The target is a SnoaL-like domain protein from Mycolicibacterium.

Target sequence: MTTAEQARALIGSFAEALNRRDASALASLFTEDADFVDFRGHWLRGRPAIRDGHIRAFDGLLAAGTTTWRDVTVDDLGHGLLVCHGLWTIAAHEHPDGSHVPERQGVITFLIESTADGLRIRAGQNTEQT

Starting antibody Fv, with the heavy chain (HC) and light chain (LC) each numbered sequentially: VH: QVQLQQSRAELARPGASVKMSCKASGYTLKHRRIQWVKQRPGQALEWIGYIIIDDGYSKNNQKFKDKATLTADKSSSTAYMQLSSLTSDDSAVYYCARVVYGINYWGQGTTLTVSS VL: DIVLTQSPAILSVTPGDSVSLSCRASQSVYDDLHWYQQRSHESPRLLITYVHHSRSGIPSRFSGNGSGTDFTLNINSVETEDFGMYFCQQSFGPVSTFGGGTKLEIK

This is the structural model for those sequences.
Amino acid sequence: MTTAEQARALIGSFAEALNRRDASALASLFTEDADFVDFRGHWLRGRPAIRDGHIRAFDGLLAAGTTTWRDVTVDDLGHGLLVCHGLWTIAAHEHPDGSHVPERQGVITFLIESTADGLRIRAGQNTEQT
Amino acid sequence: QVQLQQSRAELARPGASVKMSCKASGYTLKHRRIQWVKQRPGQALEWIGYIIIDDGYSKNNQKFKDKATLTADKSSSTAYMQLSSLTSDDSAVYYCARVVYGINYWGQGTTLTVSS
Amino acid sequence: DIVLTQSPAILSVTPGDSVSLSCRASQSVYDDLHWYQQRSHESPRLLITYVHHSRSGIPSRFSGNGSGTDFTLNINSVETEDFGMYFCQQSFGPVSTFGGGTKLEIK
């Protein structure tokens, strides 16, 4: 697999973990010292905070819905670094209480780093399009 | 439909330990996170922490880090809370809860009385 | 920890009165604020989640507003079943916290 194919696979694993509501799997995709800014602007610093923040989100605004990628772009910067963008959609669905959620869309920027154990997310920022 | 059944009231002496349970039934959702809350008579609710039954991951309020130990049994879908080194301040009703966006299930509460 | 300060501590009213209960956070909790009702000898019940979203089956006389650090629960035309304790809770921080409560009692 090329480095770009590995980066796309990593981003695919991100959506799979979201869709399983598996915060530990999600956090494992990050480096230990990674940063993540979620769609509400909450800055999660470090893998433990990324795990705990998504645990809370999976019982809140991310308790339901299926995230898919409309597009994923990969820009290999060299020196073991890549900048990627994932254009996500969450199809219209219901919250667990039955209330309606319209379709949502956004973009996640990923800074991806080569490590001894393969590619990992070093930083991410999620912007929801209103 | 989720139901949370808590263990019976407990009477204990100072310095002892007790272990109470919260059995979750009716689950169709993965990610069975159970929260624990303390309420002393006539006082506010205090959040103790949570445990995810599915993998045993837990998070405690720092105030309760050395007081409460949260465990779970995945096969019986049961969360446990052990309270150690009991004092009269531990006399309270303890609730377990499952809270997911707009849905709120609470157990009936387990009353702990610590008497000298 | 994020401190939630509720006021007043006790609110004495006559059925039919309209009232507002305040909850102030020591730092922004965005919209991650929830309101509970607790009647004597009962488990807490969720009334309002995420500031203003009513749980199904909650009477329309209950409403919530606010954001950030300053939040309000409104009860239009209090009924006799509304007497009891009201708590706010924040779920924004890694440690969830509750306010001290407001007791709604008959005058």

All structures here are predicted, and every effect on binding is computed from them rather than measured.

## HC K30P+H31S

In CDR-H1 of the starting design, HC K30 grazes target R20 and HC H31 grazes target R21. Mutating both leaves predicted affinity about the same. Neither new residue keeps a steady contact with the target, which suggests that these glancing contacts contribute little at this stage. The starting design remains the current lead.

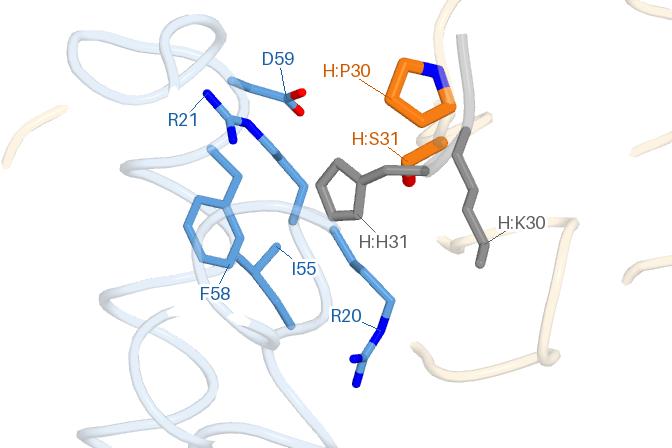
HC K30P+H31S near target R20 and R21, with old side chains in gray, new ones in orange and target residues in blue. In every panel, a dashed line is a polar contact in that particular model; the text follows the consensus of the predictions, so the two can differ.

## HC G102I

HC G102, in CDR-H3, only brushes target D97. The isoleucine mutant underperforms the current lead in silico by a wide margin and is dropped. HC I102 does pack against D97, so the contacts alone do not explain the loss. The loop may need glycine's backbone freedom, or a hydrophobic group may be a poor neighbor for the carboxylate.

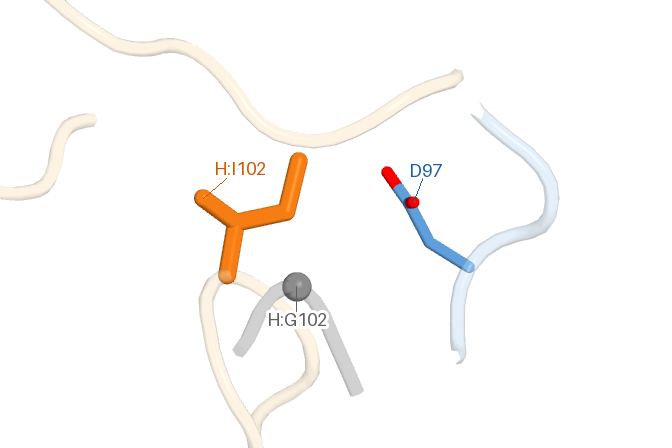
HC G102I beside target D97.

## HC V99I+Y101D

Both positions lie in CDR-H3. HC V99 skims target D59, while HC Y101 forms a backbone-to-backbone hydrogen bond with D59 and packs against target G60, L61, H95 and D97. Predicted affinity decreases sharply, and the pair is discarded.

HC I99 skims D59 much as valine did. HC D101 keeps the backbone bond but loses L61 and D97, and new LC contacts with target R40 and H42 do not compensate. Replacing a broad ring with a negative charge near acidic target residues is the likelier cause, although the two mutations are not tested separately.

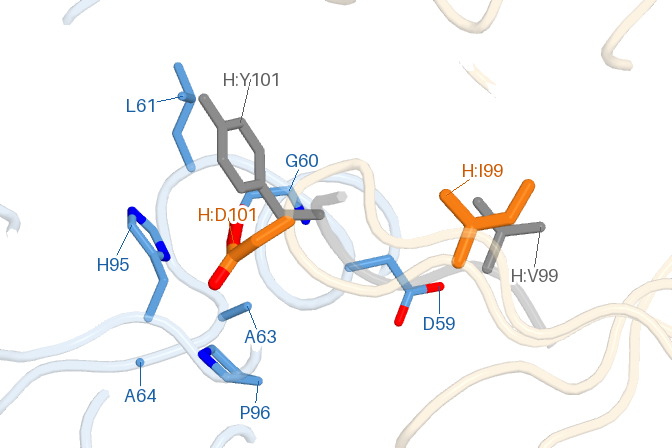
HC V99I+Y101D with target D59, G60, L61, H95 and P96.

## HC R32S + LC S91D

HC R32 in CDR-H1 has no steady target contact, and LC S91 in CDR-L3 makes only marginal contact with target R56. This mutant outperforms the starting design in silico and becomes the current lead.

The new residues touch little: HC S32 grazes target D59, and LC D91 still only grazes R56. Elsewhere, HC R33 gains a backbone hydrogen bond to D59, while HC Y57 loses its hydrogen bond to target D52. Removing a positive charge and adding a negative one may suit this arginine-rich surface, but neither mutation can be credited alone.

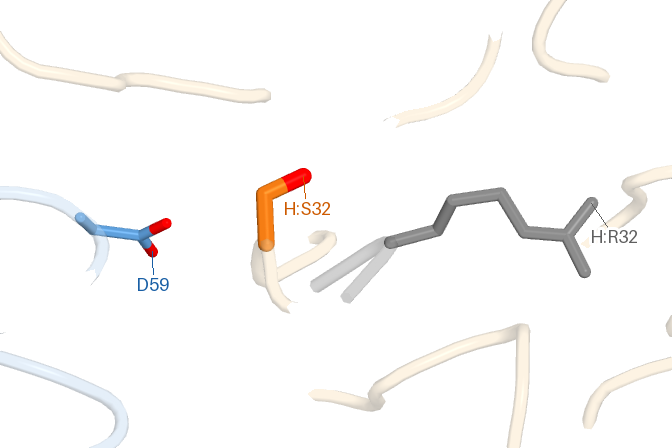
HC R32S near target D59, with the old binder laid onto the new pose.

## LC D91Y

The newly introduced LC D91, at the edge of contact with target R56, is changed to tyrosine. Predicted affinity falls steeply, so aspartate stays. LC Y91 packs against R56 and hydrogen bonds to it through the backbone, but LC F92 loses its own backbone bond to R56, and LC H53 loses a hydrogen bond to target D97. The ring probably displaces its neighbors, and it also removes a charge that complements the arginine.

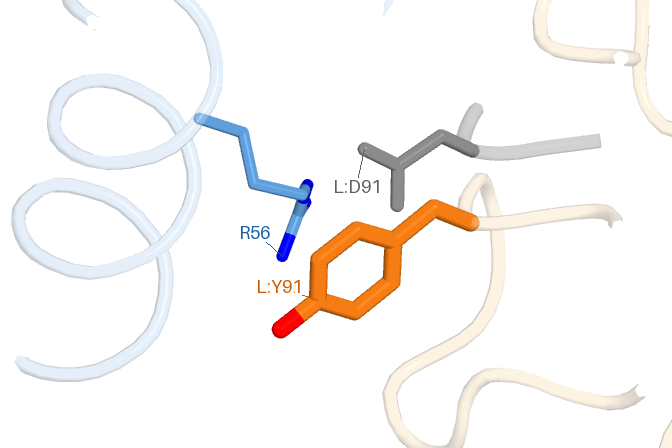
LC D91Y beside target R56.

## HC I52V

HC I52 in CDR-H2 packs against I55 on the target's helix. With valine here, the mutant performs about as well as the current lead in silico and is not adopted. HC V52 still reaches I55, so either branched hydrophobic side chain appears sufficient.

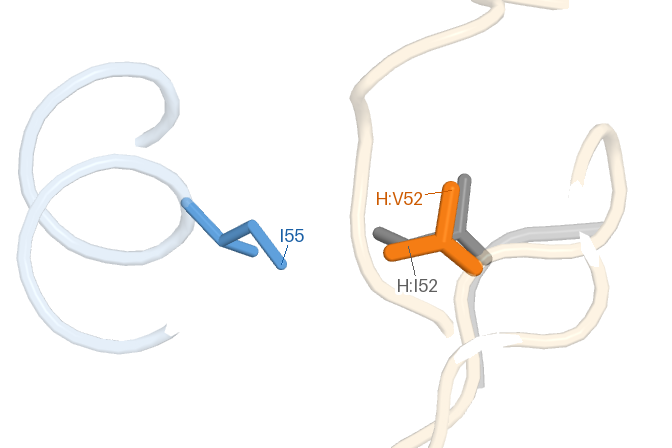
HC I52V against target I55.

## HC Y57D

HC Y57, also in CDR-H2, lies against target R51 and I55. Aspartate brings a large decrease in predicted affinity, and the tyrosine is kept.

HC D57 forms a salt bridge with R51, but HC D55 loses its own bridge to that arginine. Both position 57 and HC Y50 lose their packing on I55, and Y50 also loses a hydrogen bond to target D52. The likely net result is one salt bridge exchanged for another at the cost of hydrophobic cover, which new LC contacts with target H42 and R56 fail to offset.

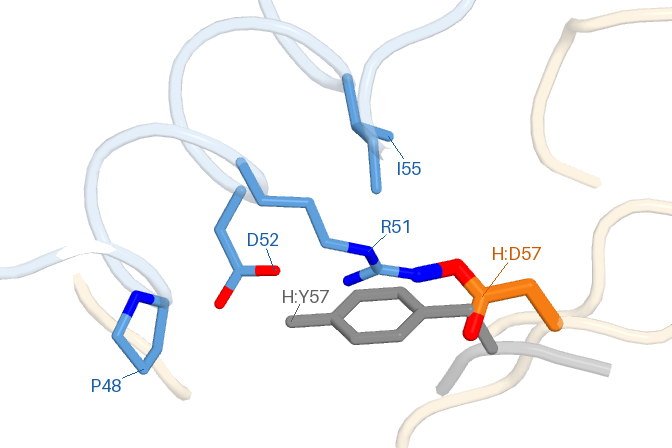
HC Y57D with target R51, D52 and I55.

## LC F92L

LC F92 in CDR-L3 packs against target H42 and makes a backbone hydrogen bond to target R56. Predicted affinity increases with leucine, and this mutant takes over as the current lead.

LC L92 keeps the H42 packing but not the hydrogen bond. LC Y30 now hydrogen bonds to the backbone of target G41, and HC H31 to that of target F58. Less favorably, HC K59 loses its salt bridge with target D52, and HC R33 comes close to the like-charged R56. The smaller side chain may let the whole Fv settle into a better fit.

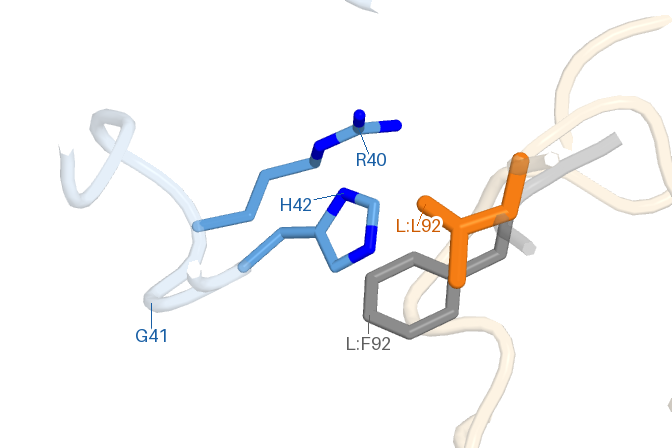
LC F92L with target R40, G41 and H42.

## LC P94Q

The backbone of LC P94 in CDR-L3 hydrogen bonds to target R56. In silico, the glutamine mutant badly underperforms the current lead and is set aside. LC Q94 only skims target D52 and R56, and HC H31 comes away from target F58, although HC Y57 and K59 regain polar contacts with D52. Proline's rigidity probably holds the loop's backbone where the arginine can reach it.

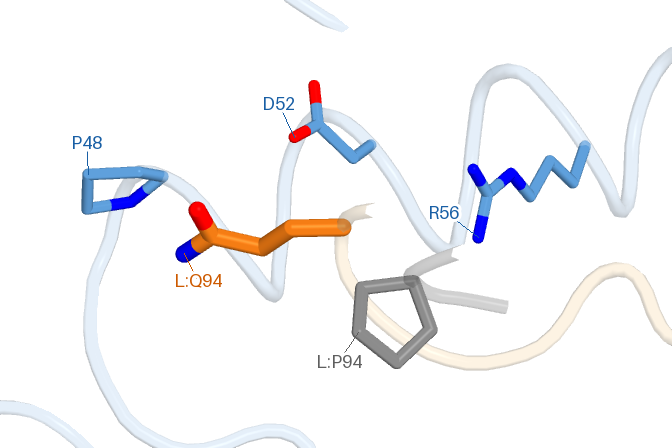
LC P94Q near target D52 and R56.

## HC R33H

HC R33 in CDR-H1 packs along target I55, R56 and D59, and engages D59 through both a salt bridge and a backbone hydrogen bond. Histidine causes predicted affinity to decrease greatly, so arginine is retained.

HC H33 still touches and hydrogen bonds to D59, but the salt bridge and the packing on I55 and R56 are gone, as is the hold of HC H31 on target F58. Arginine's length and charge seem to be worth more than any repulsion from R56.

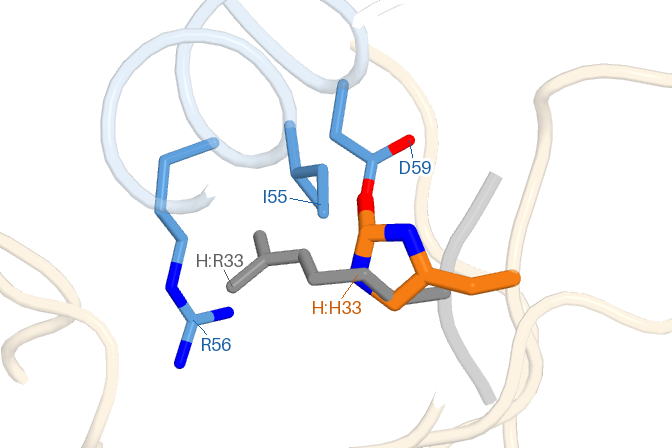
HC R33H with target I55, R56 and D59.

## HC Y101L

In the current lead, HC Y101 bonds backbone to backbone with target D59 and spans target G60, L61, H95, P96 and D97. The leucine mutant underperforms in silico and is not carried forward.

HC L101 preserves the backbone bond but misses L61 and P96. HC V100 also loses its packing on D59, and HC I103 on P96 and D97, while LC R55 gains a salt bridge with D97. A broad aromatic ring appears to fill this site and support the rest of CDR-H3, which would also fit the earlier aspartate result.

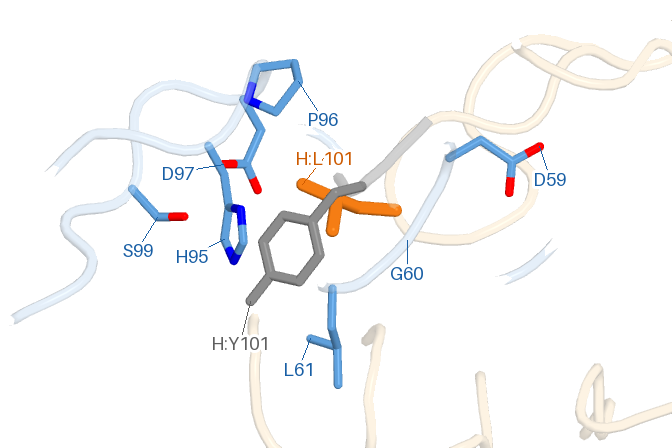
HC Y101L with target D59, G60, L61, H95, P96 and D97.

## HC Y50V

HC Y50 in CDR-H2 hydrogen bonds to target D52 and packs against target I55. A large drop in predicted affinity follows the change to valine, and the current lead stands. HC V50 has no steady target contact, and HC H31 again leaves target F58. Valine is probably too short to reach the helix, and it has no hydroxyl to offer D52.

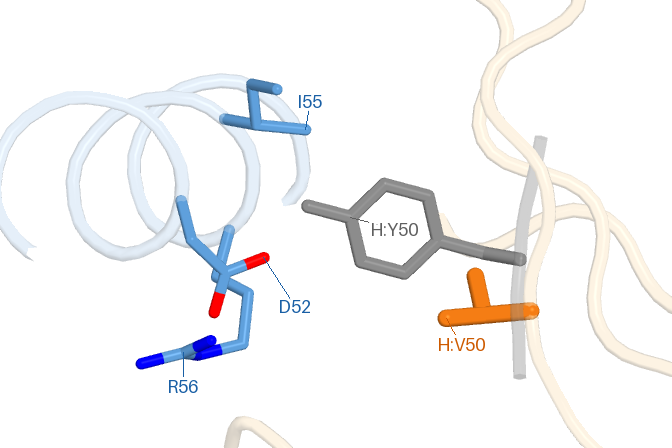
HC Y50V with target D52, I55 and R56.

## HC R33D+Y101Q

This mutant replaces HC R33, which forms the salt bridge with target D59, and HC Y101, which bonds to the D59 backbone and covers the target surface from G60 and L61 across to D97. It underperforms severely in silico and is rejected.

The prediction does not settle on a reliable binding position, so new contacts cannot be described. HC D33 would plausibly repel D59, and glutamine lacks tyrosine's ring, but their separate effects are unknown.

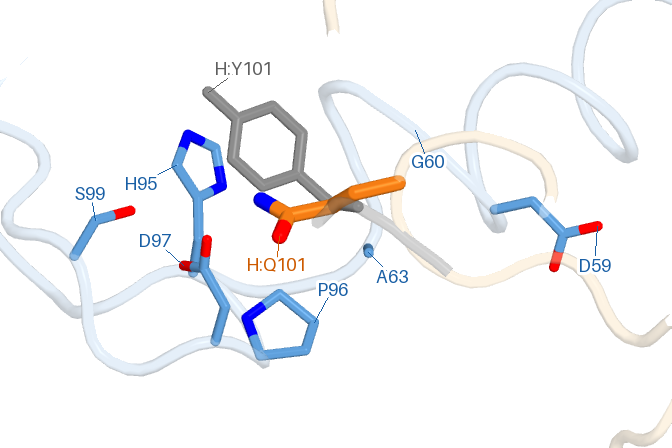
HC Y101Q near target D59, G60, H95, P96 and D97, with the mutant laid onto the earlier design's pose.

## LC Y30L

LC Y30 in CDR-L1 rests on target R40, G41 and H42 and hydrogen bonds to the G41 backbone. Predicted affinity is essentially unchanged with leucine, and the current lead keeps its tyrosine. LC L30 loses G41 but still packs on R40 and H42, suggesting that this packing matters more than the hydrogen bond.

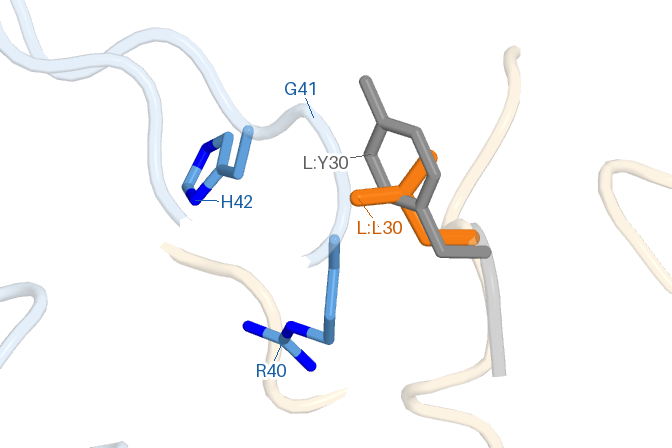
LC Y30L with target R40, G41 and H42.

## LC Y50D

LC Y50 in CDR-L2 packs against target G60 and L61 and hydrogen bonds to the L61 backbone. With aspartate, predicted affinity decreases substantially, and the mutation is not kept. LC D50 gives up those contacts for a glancing one with target R40, while LC Y30 loses its packing on R40. A short, charged side chain is probably a poor match for this nonpolar stretch of loop.

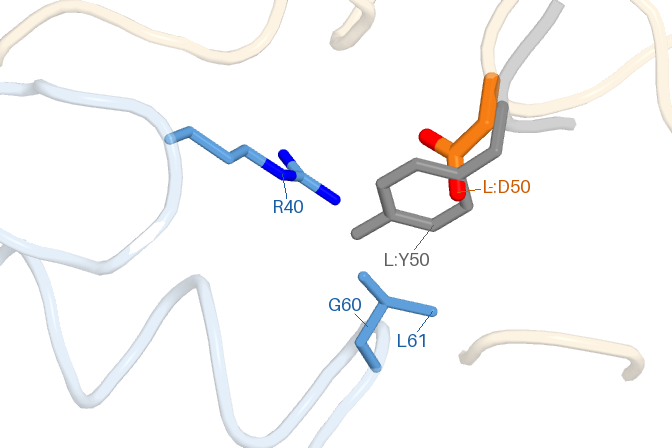
LC Y50D with target R40, G60 and L61.

## Final design

The best design carries HC R32S + LC S91D + LC F92L. It outperforms the starting design in silico by a wide margin, and its interface is predicted with confidence.

Final sequence: VH: QVQLQQSRAELARPGASVKMSCKASGYTLKHSRIQWVKQRPGQALEWIGYIIIDDGYSKNNQKFKDKATLTADKSSSTAYMQLSSLTSDDSAVYYCARVVYGINYWGQGTTLTVSS VL: DIVLTQSPAILSVTPGDSVSLSCRASQSVYDDLHWYQQRSHESPRLLITYVHHSRSGIPSRFSGNGSGTDFTLNINSVETEDFGMYFCQQDLGPVSTFGGGTKLEIK

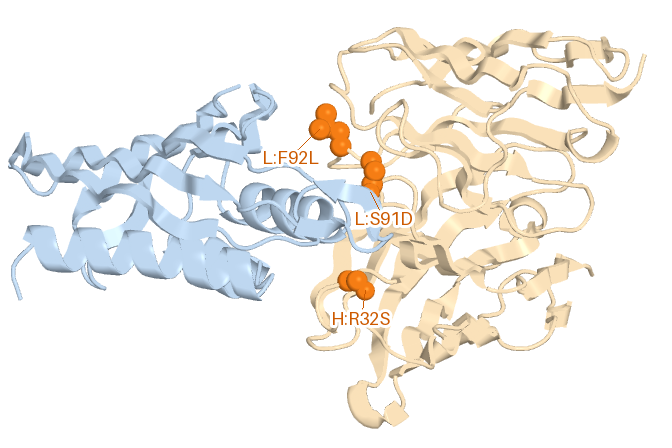
The final complex, with the target in pale blue, the binder in pale orange and side chains that differ from the start as orange spheres.

## What this target wants

The predictions favor a binder centered on the target helix that carries R51, D52, I55, R56 and D59. They call for a long, positive side chain at HC 33 to pair with D59, and tyrosines at HC 50 and 57 to cover I55. HC 52 accepts isoleucine or valine. Target R56 is best met by a small acid at LC 91, which forms a salt bridge with it in the final model, and by proline at LC 94.

Beyond the helix, the predictions favor tyrosine at HC 101 and LC 50 around target G60 and L61, with HC Y101 extending to H95, P96 and D97, and glycine at HC 102. Near target H42, leucine is preferred to phenylalanine at LC 92, while LC 30 takes tyrosine or leucine. LC D31 and D32 pair with target R40 in the final model, though neither is mutated here.

The predictions argue against trading the central tyrosines for short or acidic side chains, even when an arginine is nearby, and against shortening HC R33 or adding bulk at HC 102 or LC 91. A new contact is a poor guide by itself, since its modelled benefit can be outweighed by what neighboring residues lose.